# Side-chain substitutions in a minibinder against adenylate kinase

A leucine in a loop of adenylate kinase, the enzyme that interconverts adenine nucleotides, offered a hydrophobic foothold in a site otherwise rich in charged residues. An 81-residue minibinder rested its second helix on this leucine, while its first and third helices met other parts of the target.

Target sequence: MRLLFFGPPGAGKGTQAKKVAQEFQIVHISTGDILRDAVSKGTELGKMAKAIMDRGELVSDEIMNSLVKERLEELDSFILDGYPRTLDQAKFLDQATKELQKEIDAAVLIDVSEEEIVKRISNRRVCPNCGKVYNLITLQPKEDEKCDVCGTKLIQRDDDKEEVVRERYKVYKKNTEPVIEYYRKNNKIITIDGAQNVEDVTKELFNILRSFNKQ

Starting binder sequence: GPRRLTKRDLADILRAMSAELYDPDAVLRRAIRLFRDGVRRARAAGEPLAVISFGGTDWRFPAESYLEIVIFAYDFVFRGQ

Predicted complex (target, then binder):
Amino acid sequence: MRLLFFGPPGAGKGTQAKKVAQEFQIVHISTGDILRDAVSKGTELGKMAKAIMDRGELVSDEIMNSLVKERLEELDSFILDGYPRTLDQAKFLDQATKELQKEIDAAVLIDVSEEEIVKRISNRRVCPNCGKVYNLITLQPKEDEKCDVCGTKLIQRDDDKEEVVRERYKVYKKNTEPVIEYYRKNNKIITIDGAQNVEDVTKELFNILRSFNKQ
Amino acid sequence: GPRRLTKRDLADILRAMSAELYDPDAVLRRAIRLFRDGVRRARAAGEPLAVISFGGTDWRFPAESYLEIVIFAYDFVFRGQ
Repeated sequence: MRLLFFGPPGAGKGTQAKKVAQEFQIVHISTGDILRDAVSKGTELGKMAKAIMDRGELVSDEIMNSLVKERLEELDSFILDGYPRTLDQAKFLDQATKELQKEIDAAVLIDVSEEEIVKRISNRRVCPNCGKVYNLITLQPKEDEKCDVCGTKLIQRDDDKEEVVRERYKVYKKNTEPVIEYYRKNNKIITIDGAQNVEDVTKELFNILRSFNKQ
Repeated sequence: GPRRLTKRDLADILRAMSAELYDPDAVLRRAIRLFRDGVRRARAAGEPLAVISFGGTDWRFPAESYLEIVIFAYDFVFRGQ
């Protein structure tokens, strides 16, 4: 089974991808995993990517696309996380997986509204000492603004502020919507309501994905 | 003196950059430039530890860890979409 995961920042797509990978025994791979694998193996593409990164440059789409294809040659099933992130990357992936006879079965969209994302993320609080995470709506500390574990004053991360969350959502929609539309036009999209709690999202997703194995 | 850079500190630096730039590619370019410049200074001085400054704090890390830091930034920025 070969899957992509999409969703706005804070939708929980990484959590769901990890759960699916564990339940269905699928390799969960990111662009960082691909880079690390290629560099450690010392492939020709890995050497090129290493040289680019050592110069302080970004790995080009051309090289990243080739690294993805090289990695997918070794796998029969996979979950790609963080790629494709552009329309050109999506088109490349489709052609590459068709050539490898490893076509994508589904692109899973964890769909969450901007207002729900803002609600979740702007109410998040963290302990700067121990890292424990709270939410002013769903997981409050026992005493206001204090960590239950160490008593340290809780903080709101800079990137959890409402203004930041809304701007990051705008960037997500601009950059990712064309990719989602590409897969929707190809009848590959599975949309899951991400406003549900984590367990209900997982239950719905597992039920849909089990139908792929019963062919 | 400079504080030792942990993975948690690296994540916090990347979060702070994300709060200013919003664009994942811009965050990654800024992070790479910051850490690359620190490593270049260390190597020019013959020092095994690189130092960067961010948010009023100085951070130290082994210059040889540069590639691992960059790959961590790729994962953090693009997996976090």

All structures were computed, and the effect of each substitution was judged from the predicted interface rather than measured. Each round altered the best design so far, called the parent, and its substitutions were carried forward only if the variant ranked higher.

## Round 1: Ile32Phe and Phe78Leu

Binder Ile32, in helix 2, lay against target Gly56, and Phe78, in helix 3, against target Arg85. With both replaced, predicted affinity was higher, and the variant became the parent. Phe32 extended across target Gly56, Glu57 and Leu58, while Leu78 still met Arg85. The broad ring may have covered the loop better, although neither substitution was tested alone.

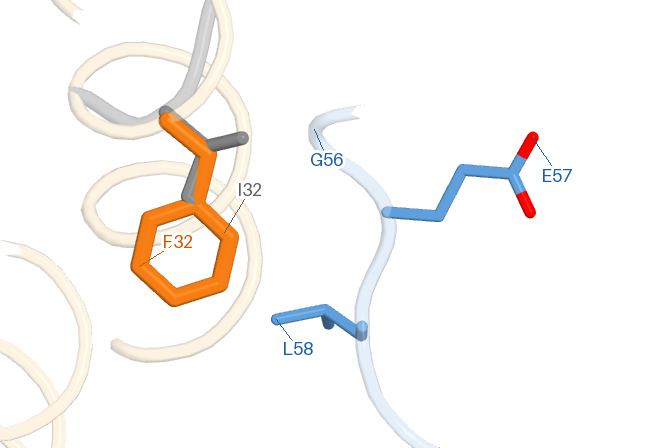
Ile32Phe beside target Gly56, Glu57 and Leu58, with the old side chain gray, the new one orange and target residues blue. These views use one predicted model apiece and draw its polar contacts as dashes; the text counts only contacts that most of the models share.

## Round 2: Tyr22Met, Asp25Trp and Arg79Tyr

Binder loop residue Tyr22 rested on target Val164, Glu167 and Arg168. Asp25, in helix 2, and Arg79, in helix 3, formed salt bridges with target Arg85 and Asp81, respectively. The predicted effect was strongly negative. Met22 touched only Glu167, Trp25 stayed on target Leu58 without the bridge, and Tyr79 hydrogen-bonded to target Gly14 and Asp81. Lost charge pairing at position 25 was one plausible cause.

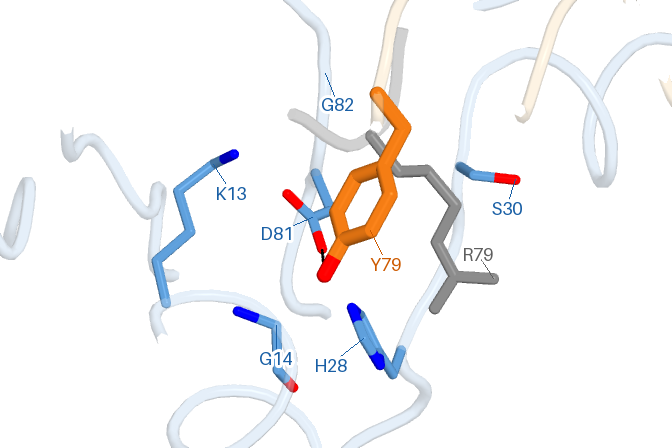
Arg79Tyr near target Lys13, Gly14, Ser30 and Asp81.

## Round 3: Tyr22Phe, Phe32Leu and Arg79Ser

In the parent, Tyr22 lay on the target helix around Glu167, Phe32 covered the target's Gly56 loop, and Arg79 engaged target Lys13, Ser30 and Asp81. Predicted affinity was essentially unchanged. Phe22 lost target Arg168, Leu32 reached only Gly56, and Ser79 merely grazed its neighbours. The contacts did not explain why this thinner interface fared as well.

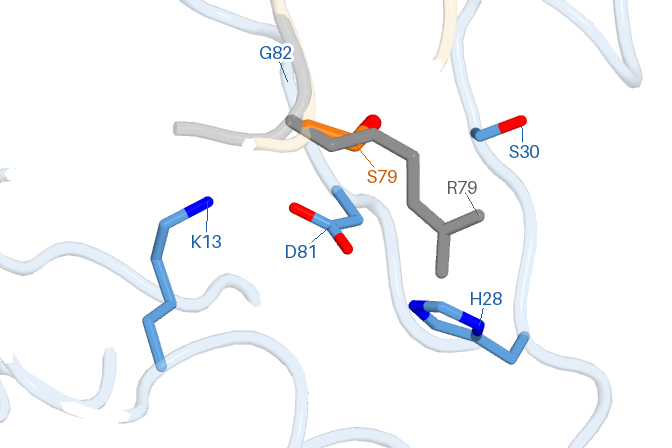
Arg79Ser near target Lys13, Ser30, Asp81 and Gly82.

## Round 4: Arg8Ser, Arg15Gln and Arg29Met

In binder helix 1, Arg8 hydrogen-bonded to the backbone of target Pro128 and Asn129, and Arg15 lay against target Arg157 and Asp159. Arg29, in helix 2, touched target Leu58. The variant was expected to be a weaker binder. Gln15 hydrogen-bonded to Arg157 and Met29 met target Glu57 and Leu58, but Ser8 had no lasting partner. Serine was probably too short to replace that arginine.

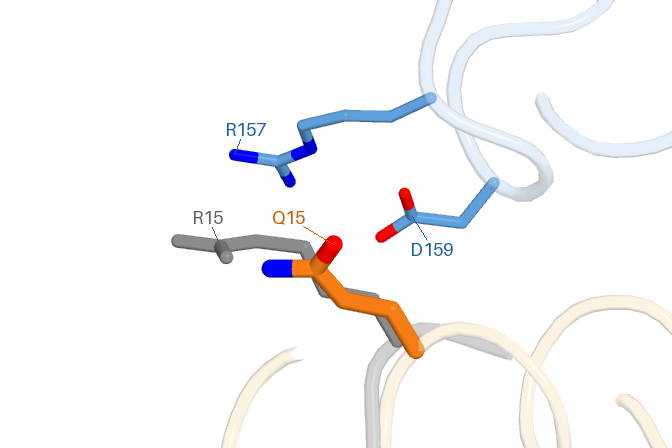
Arg15Gln beside target Arg157 and Asp159.

## Round 5: Tyr22His, Ile71Tyr and Arg79Ser

Binder Ile71, in helix 3, sat against target Gly32, Leu35 and Arg36, while Tyr22 lay on the target's Glu167 helix and Arg79 paired with target Asp81. The predicted effect was positive, and all three substitutions were kept.

Tyr71 reached target Met53 as well as Leu35 and Arg36, Ser79 hydrogen-bonded to the Asp81 backbone, and His22 retained only Glu167. Binder Glu68 also gained a salt bridge with target Arg36. Better filling by Tyr71 was a reasonable, though unisolated, explanation.

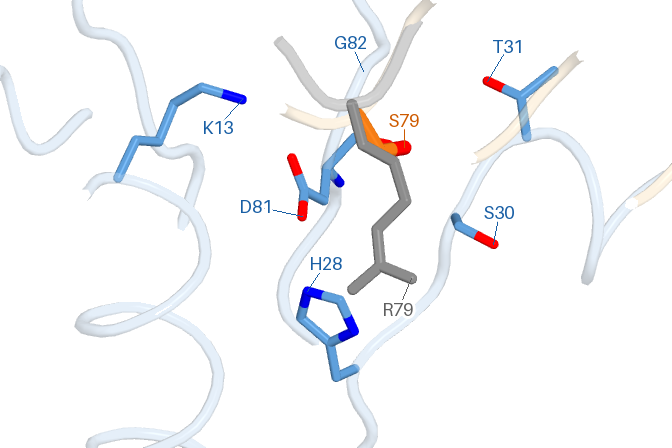
Arg79Ser among target Lys13, Ser30, Thr31 and Asp81.

## Round 6: His22Tyr, Asp23Glu and Asp75Ser

Binder His22 touched target Glu167, and its neighbour Asp23 had no stable partner. Asp75, in helix 3, hydrogen-bonded to target Ser30 and Gly32 but lay near the like charge of target Asp33. Predicted affinity rose, making this variant the parent.

Tyr22 regained target Val164 and Arg168, and Glu23 formed a salt bridge with target Lys174 and a hydrogen bond with Asn175. Ser75 preserved the aspartate's hydrogen bonds without its charge. Relieved repulsion and wider loop contact may both have contributed.

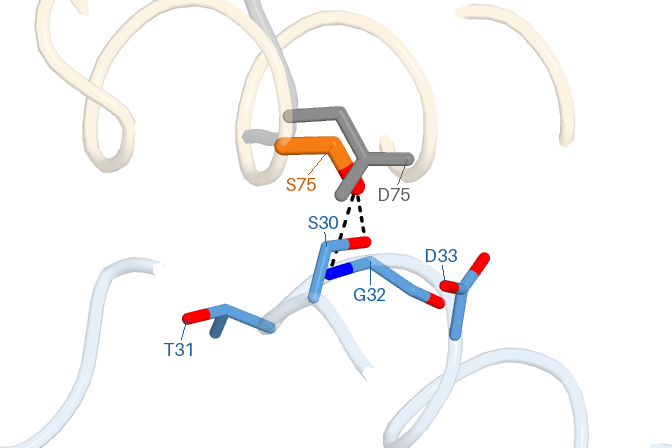
Asp75Ser beside target Ser30, Thr31, Gly32 and Asp33.

## Round 7: Arg36Leu and Leu67Phe

The binder's Arg36, in helix 2, hydrogen-bonded to the backbone of target Arg55, and Leu67, in helix 3, touched target Lys50. The predicted effect was neutral. Leu36 stayed against Arg55 without the hydrogen bond, whereas Phe67 added target Met53 and Asp54. Loss and gain may have cancelled.

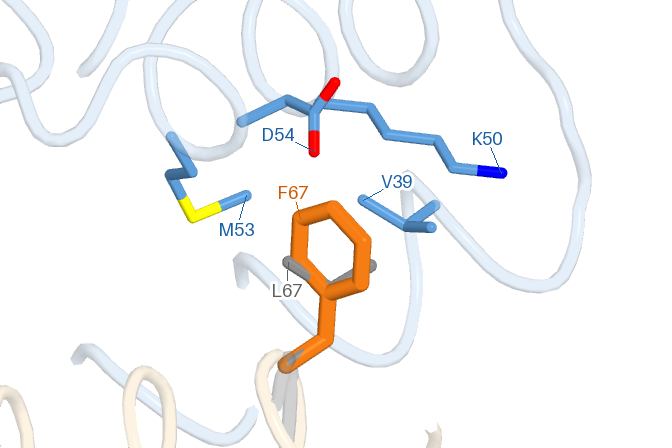
Leu67Phe near target Val39, Lys50, Met53 and Asp54.

## Round 8: Tyr74Ile, Leu78Tyr and Ser79Asn

In binder helix 3, Tyr74 touched target Thr31 and Leu35 and hydrogen-bonded to the Val59 backbone. Leu78 met target Thr31 and Arg85, and Ser79 bonded to target Lys13 and Asp81. Predicted affinity stayed level. Ile74 lost the Val59 bond, but new hydrogen bonds from Tyr78 to Arg85 and from Asn79 to target Gly82 possibly compensated.

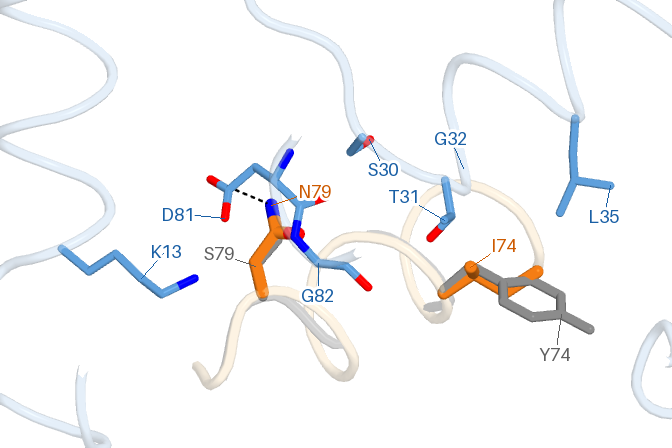
Tyr74Ile and Ser79Asn with target Lys13, Thr31, Leu35, Asp81 and Gly82.

## Round 9: Arg15Gln and Arg29Tyr

Binder Arg15 lay against target Asp159 and the similarly charged Arg157, and Arg29 rested on target Leu58. The variant was expected to bind about as well as the parent. Gln15 hydrogen-bonded to Arg157 but gave up its packing, perhaps an even trade, and Tyr29 kept Leu58. This tolerance pointed indirectly to Arg8Ser or Arg29Met as the liability in round 4.

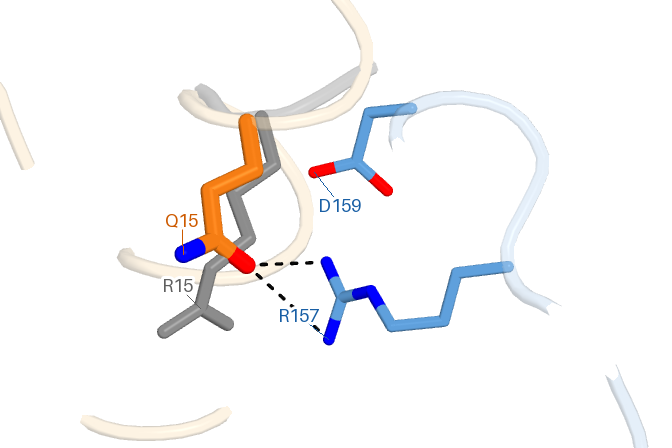
Arg15Gln with target Arg157 and Asp159.

## Round 10: Tyr22Phe and Ser53Arg

Binder Tyr22 covered target Val164, Glu167 and Arg168, whereas Ser53, in strand 1, made no persistent contact. Little changed in predicted affinity. Phe22 kept the same partners and Arg53 found none, suggesting that the tyrosine hydroxyl was dispensable.

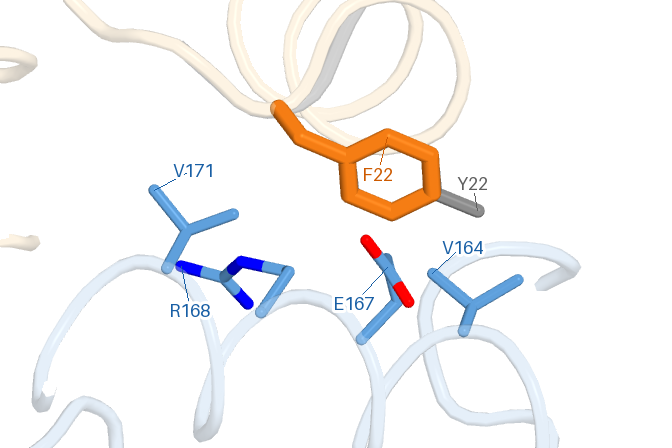
Tyr22Phe beside target Val164, Glu167, Arg168 and Val171.

## Round 11: Arg15Gln, Leu28Phe and Arg29Val

Binder Leu28 and Arg29 both leaned from helix 2 onto target Leu58, and Arg15 adjoined target Arg157 and Asp159. Predicted affinity was slightly lower. Gln15 again bonded to Arg157 and Phe28 stayed on Leu58, but Val29 scarcely reached it. Valine's short branched side chain, which also suits helices poorly, or the added bulk at position 28 could have been responsible.

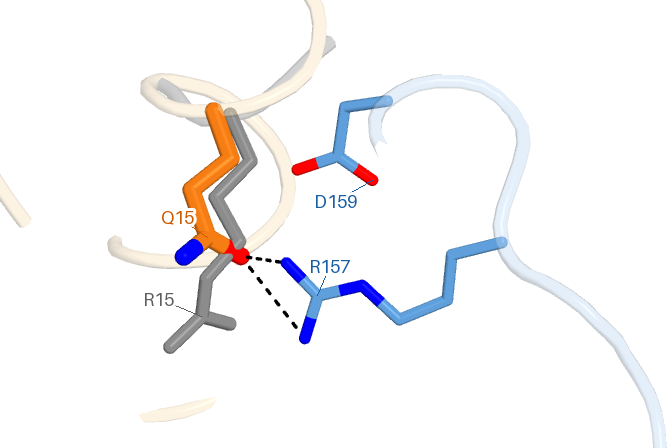
Arg15Gln next to target Arg157 and Asp159.

## Round 12: Tyr22His, Thr57Ile and Glu64Asp

Binder Tyr22 lay on target Val164, Glu167 and Arg168, while Thr57, in strand 2, and Glu64, in helix 3, lacked regular partners. The predicted effect was negligible. His22 kept only Glu167, and the other two remained unengaged. Tyrosine's wider footprint therefore seemed to add little.

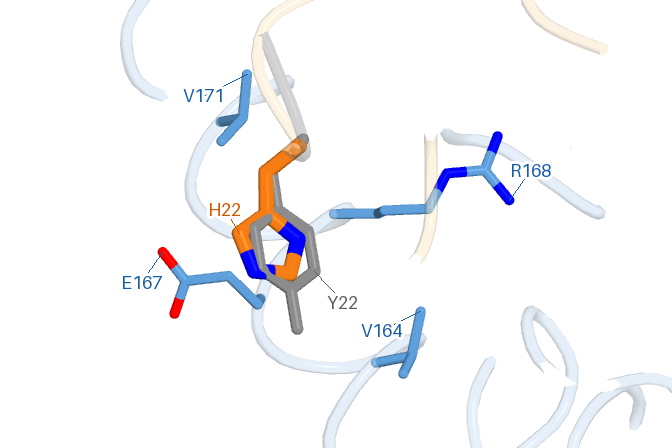
Tyr22His near target Val164, Glu167, Arg168 and Val171.

## Round 13: Ala19Tyr and Glu23Trp

Binder Ala19, in helix 1, fitted against target Asp159 and Val164, and Glu23 bonded to target Lys174 and Asn175. Predicted affinity fell. Both rings found surfaces to rest on, but the polar bonds at position 23 disappeared, binder Arg15 lost its packing, and Tyr22 left target Arg168. The larger residues may have pushed their neighbours off the target.

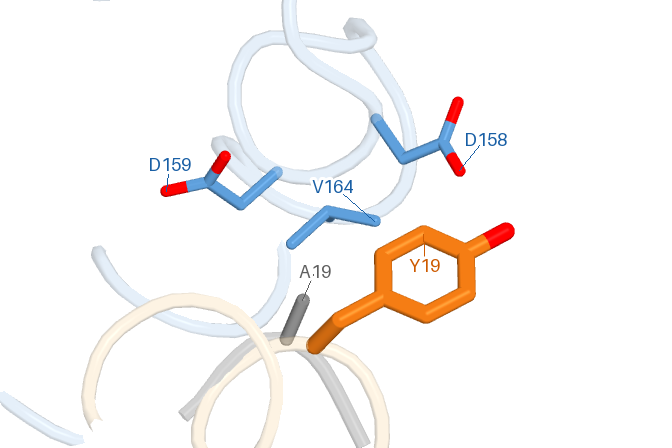
Ala19Tyr beside target Asp158, Asp159 and Val164.

## Round 14: Tyr22Asn, Phe32His and Gly80Tyr

Binder Tyr22 rested on the target's Glu167 helix and Phe32 on target Gly56 and Leu58, while Gly80, near the C terminus, only brushed target Pro9 and Arg168. The predicted effect was negative. Tyr80 gained hydrogen bonds to target Asp159 and Arg168, but Asn22 kept only Glu167 and His32 lost Leu58. Similar contact losses had been tolerated before, so greater polarity at 22 and 32, or bulk at 80, may have mattered more.

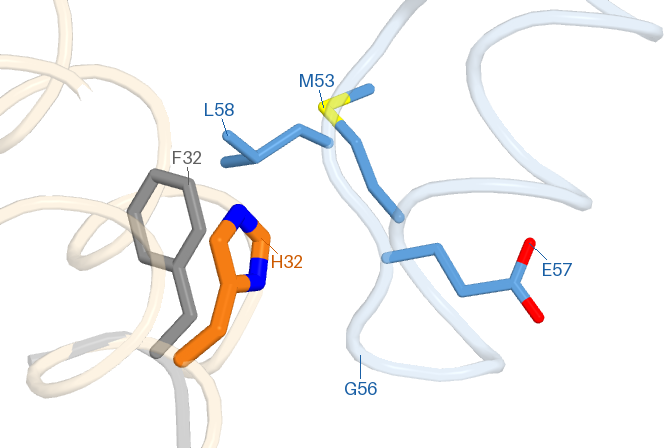
Phe32His with target Met53, Gly56, Glu57 and Leu58.

## Round 15: Gly55Glu, Trp59Tyr and Arg60Glu

Binder Gly55, in a loop, and Trp59 and Arg60, in strand 2, had no sustained contact with the target. Predicted affinity was much the same. The replacements made none either, which probably explained the result, even though binder Glu23 lost its salt bridge.

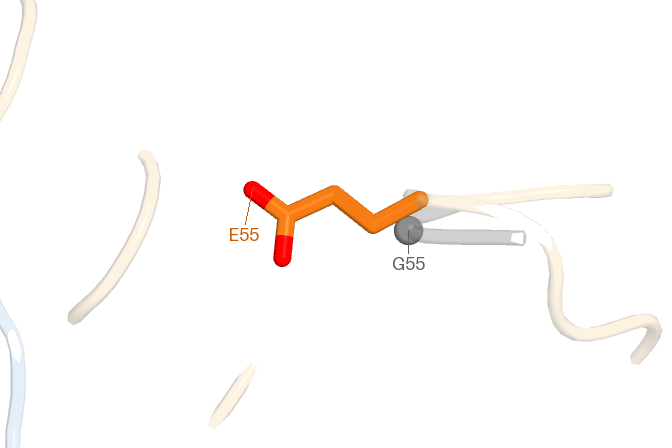
Gly55Glu, with no target residue near enough to be drawn.

## Round 16: Glu23Asp and Gly55Arg

Binder Glu23 engaged target Lys174 and Asn175, and Gly55 had no partner. The variant was expected to be neither a stronger nor a weaker binder. The shorter Asp23 lost its contacts, while Arg55 formed a salt bridge with target Asp158. Either one bridge replaced the other, or neither contributed much.

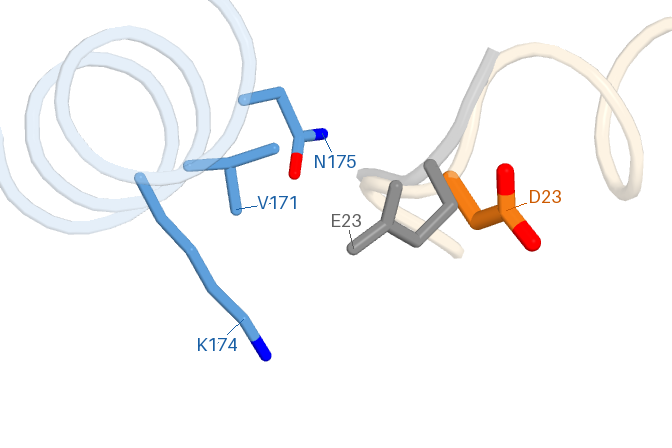
Glu23Asp near target Val171, Lys174 and Asn175.

## Round 17: Lys7Arg and Glu23Asp

Binder Lys7, in helix 1, was unengaged, and Glu23 held target Lys174 and Asn175. No appreciable change in affinity was predicted. Neither Arg7 nor Asp23 made lasting contact, and this time no new bridge appeared. The Lys174 pairing thus seemed minor, making Asp75Ser the likelier, though unproven, contributor in round 6.

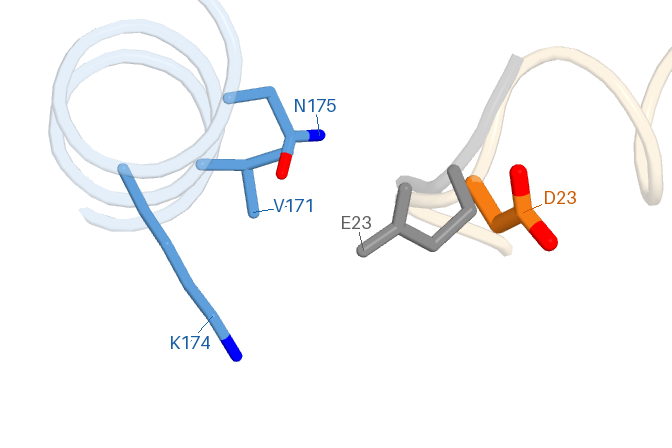
Glu23Asp with target Val171, Lys174 and Asn175.

## Round 18: Arg36Trp, Ser75Met and Leu78Gln

Binder Arg36 contacted target Arg55 and Gly56, Ser75 hydrogen-bonded to target Ser30 and Gly32, and Leu78 touched target Thr31 and Arg85. Predicted affinity remained near the parent's. Trp36 spread over target Asp54, Arg55 and Gly56, Met75 lay against Ser30, and Gln78 hydrogen-bonded to Thr31. Being uncharged may have mattered more at position 75 than making hydrogen bonds.

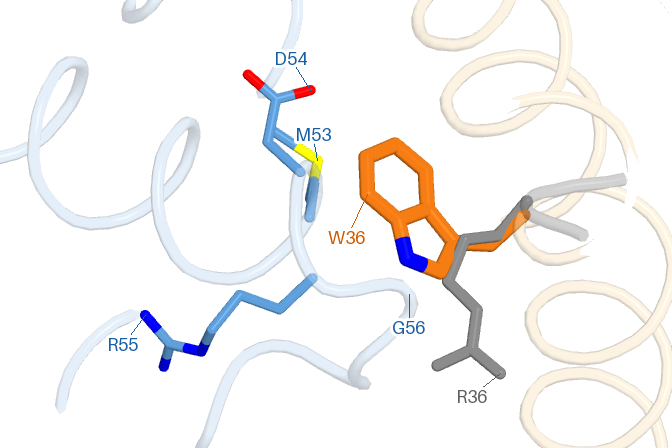
Binder Arg36Trp beside target Met53, Asp54, Arg55 and Gly56.

## Round 19: Glu23Ser, Asp25Glu and Leu28Phe

Binder Glu23 paired with target Lys174 and Asp25 with target Arg85, while Asp25 and Leu28 both touched target Leu58. The variant was expected to be a far weaker binder. The binder shifted on the target, Ser23 lost contact, Glu25 failed to bridge to Arg85, and Phe28 spread onto target Met53, Gly56 and Glu57 as well as Leu58. Since disengaging position 23 and introducing Phe28 had cost little before, a misplaced carboxylate at 25 was the likeliest cause, perhaps aggravated by the nearby ring.

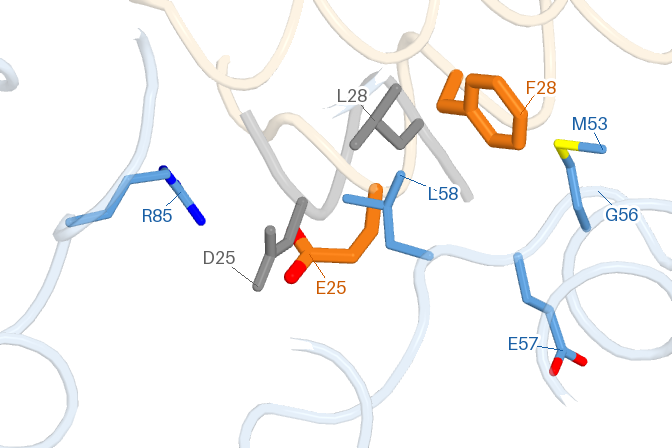
Leu28Phe and Asp25Glu with target Met53, Gly56, Glu57, Leu58 and Arg85.

## The resulting design

The round 6 variant was the best overall, with far higher predicted affinity than the start. It carried Asp23Glu, Ile32Phe, Ile71Tyr, Asp75Ser, Phe78Leu and Arg79Ser.

Final binder sequence: GPRRLTKRDLADILRAMSAELYEPDAVLRRAFRLFRDGVRRARAAGEPLAVISFGGTDWRFPAESYLEIVYFAYSFVLSGQ

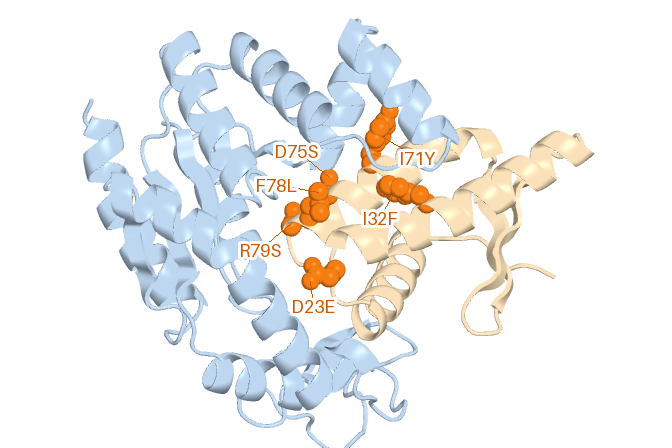
The final complex, with the target pale blue, the binder pale orange and side chains that differ from the start as orange spheres.

## What the predictions favored

In binder helix 2, the predictions favored aspartate at 25, paired with target Arg85. Both variants that replaced it ranked far lower, although each carried other substitutions. Around it, Leu28, a long or aromatic side chain at 29 and a hydrophobic one at 32 suited the target's Leu58 loop.

In helix 3, they favored tyrosine at 71, against target Leu35, Arg36 and Met53, and an uncharged residue at 75, near target Asp33. Positions 74, 78 and 79 accepted several side chains. Elsewhere in the binder, the preferred pattern was Arg8 reaching the target backbone, a small residue at 19 and an aromatic ring at 22.

The changes to avoid, each inferred from combined substitutions, were lengthening or removing the acid at 25, shortening Arg8, placing an acid at 75, and adding large rings at 19, 23, 28 or 80. Substitutions in the binder's strands offered no predicted benefit.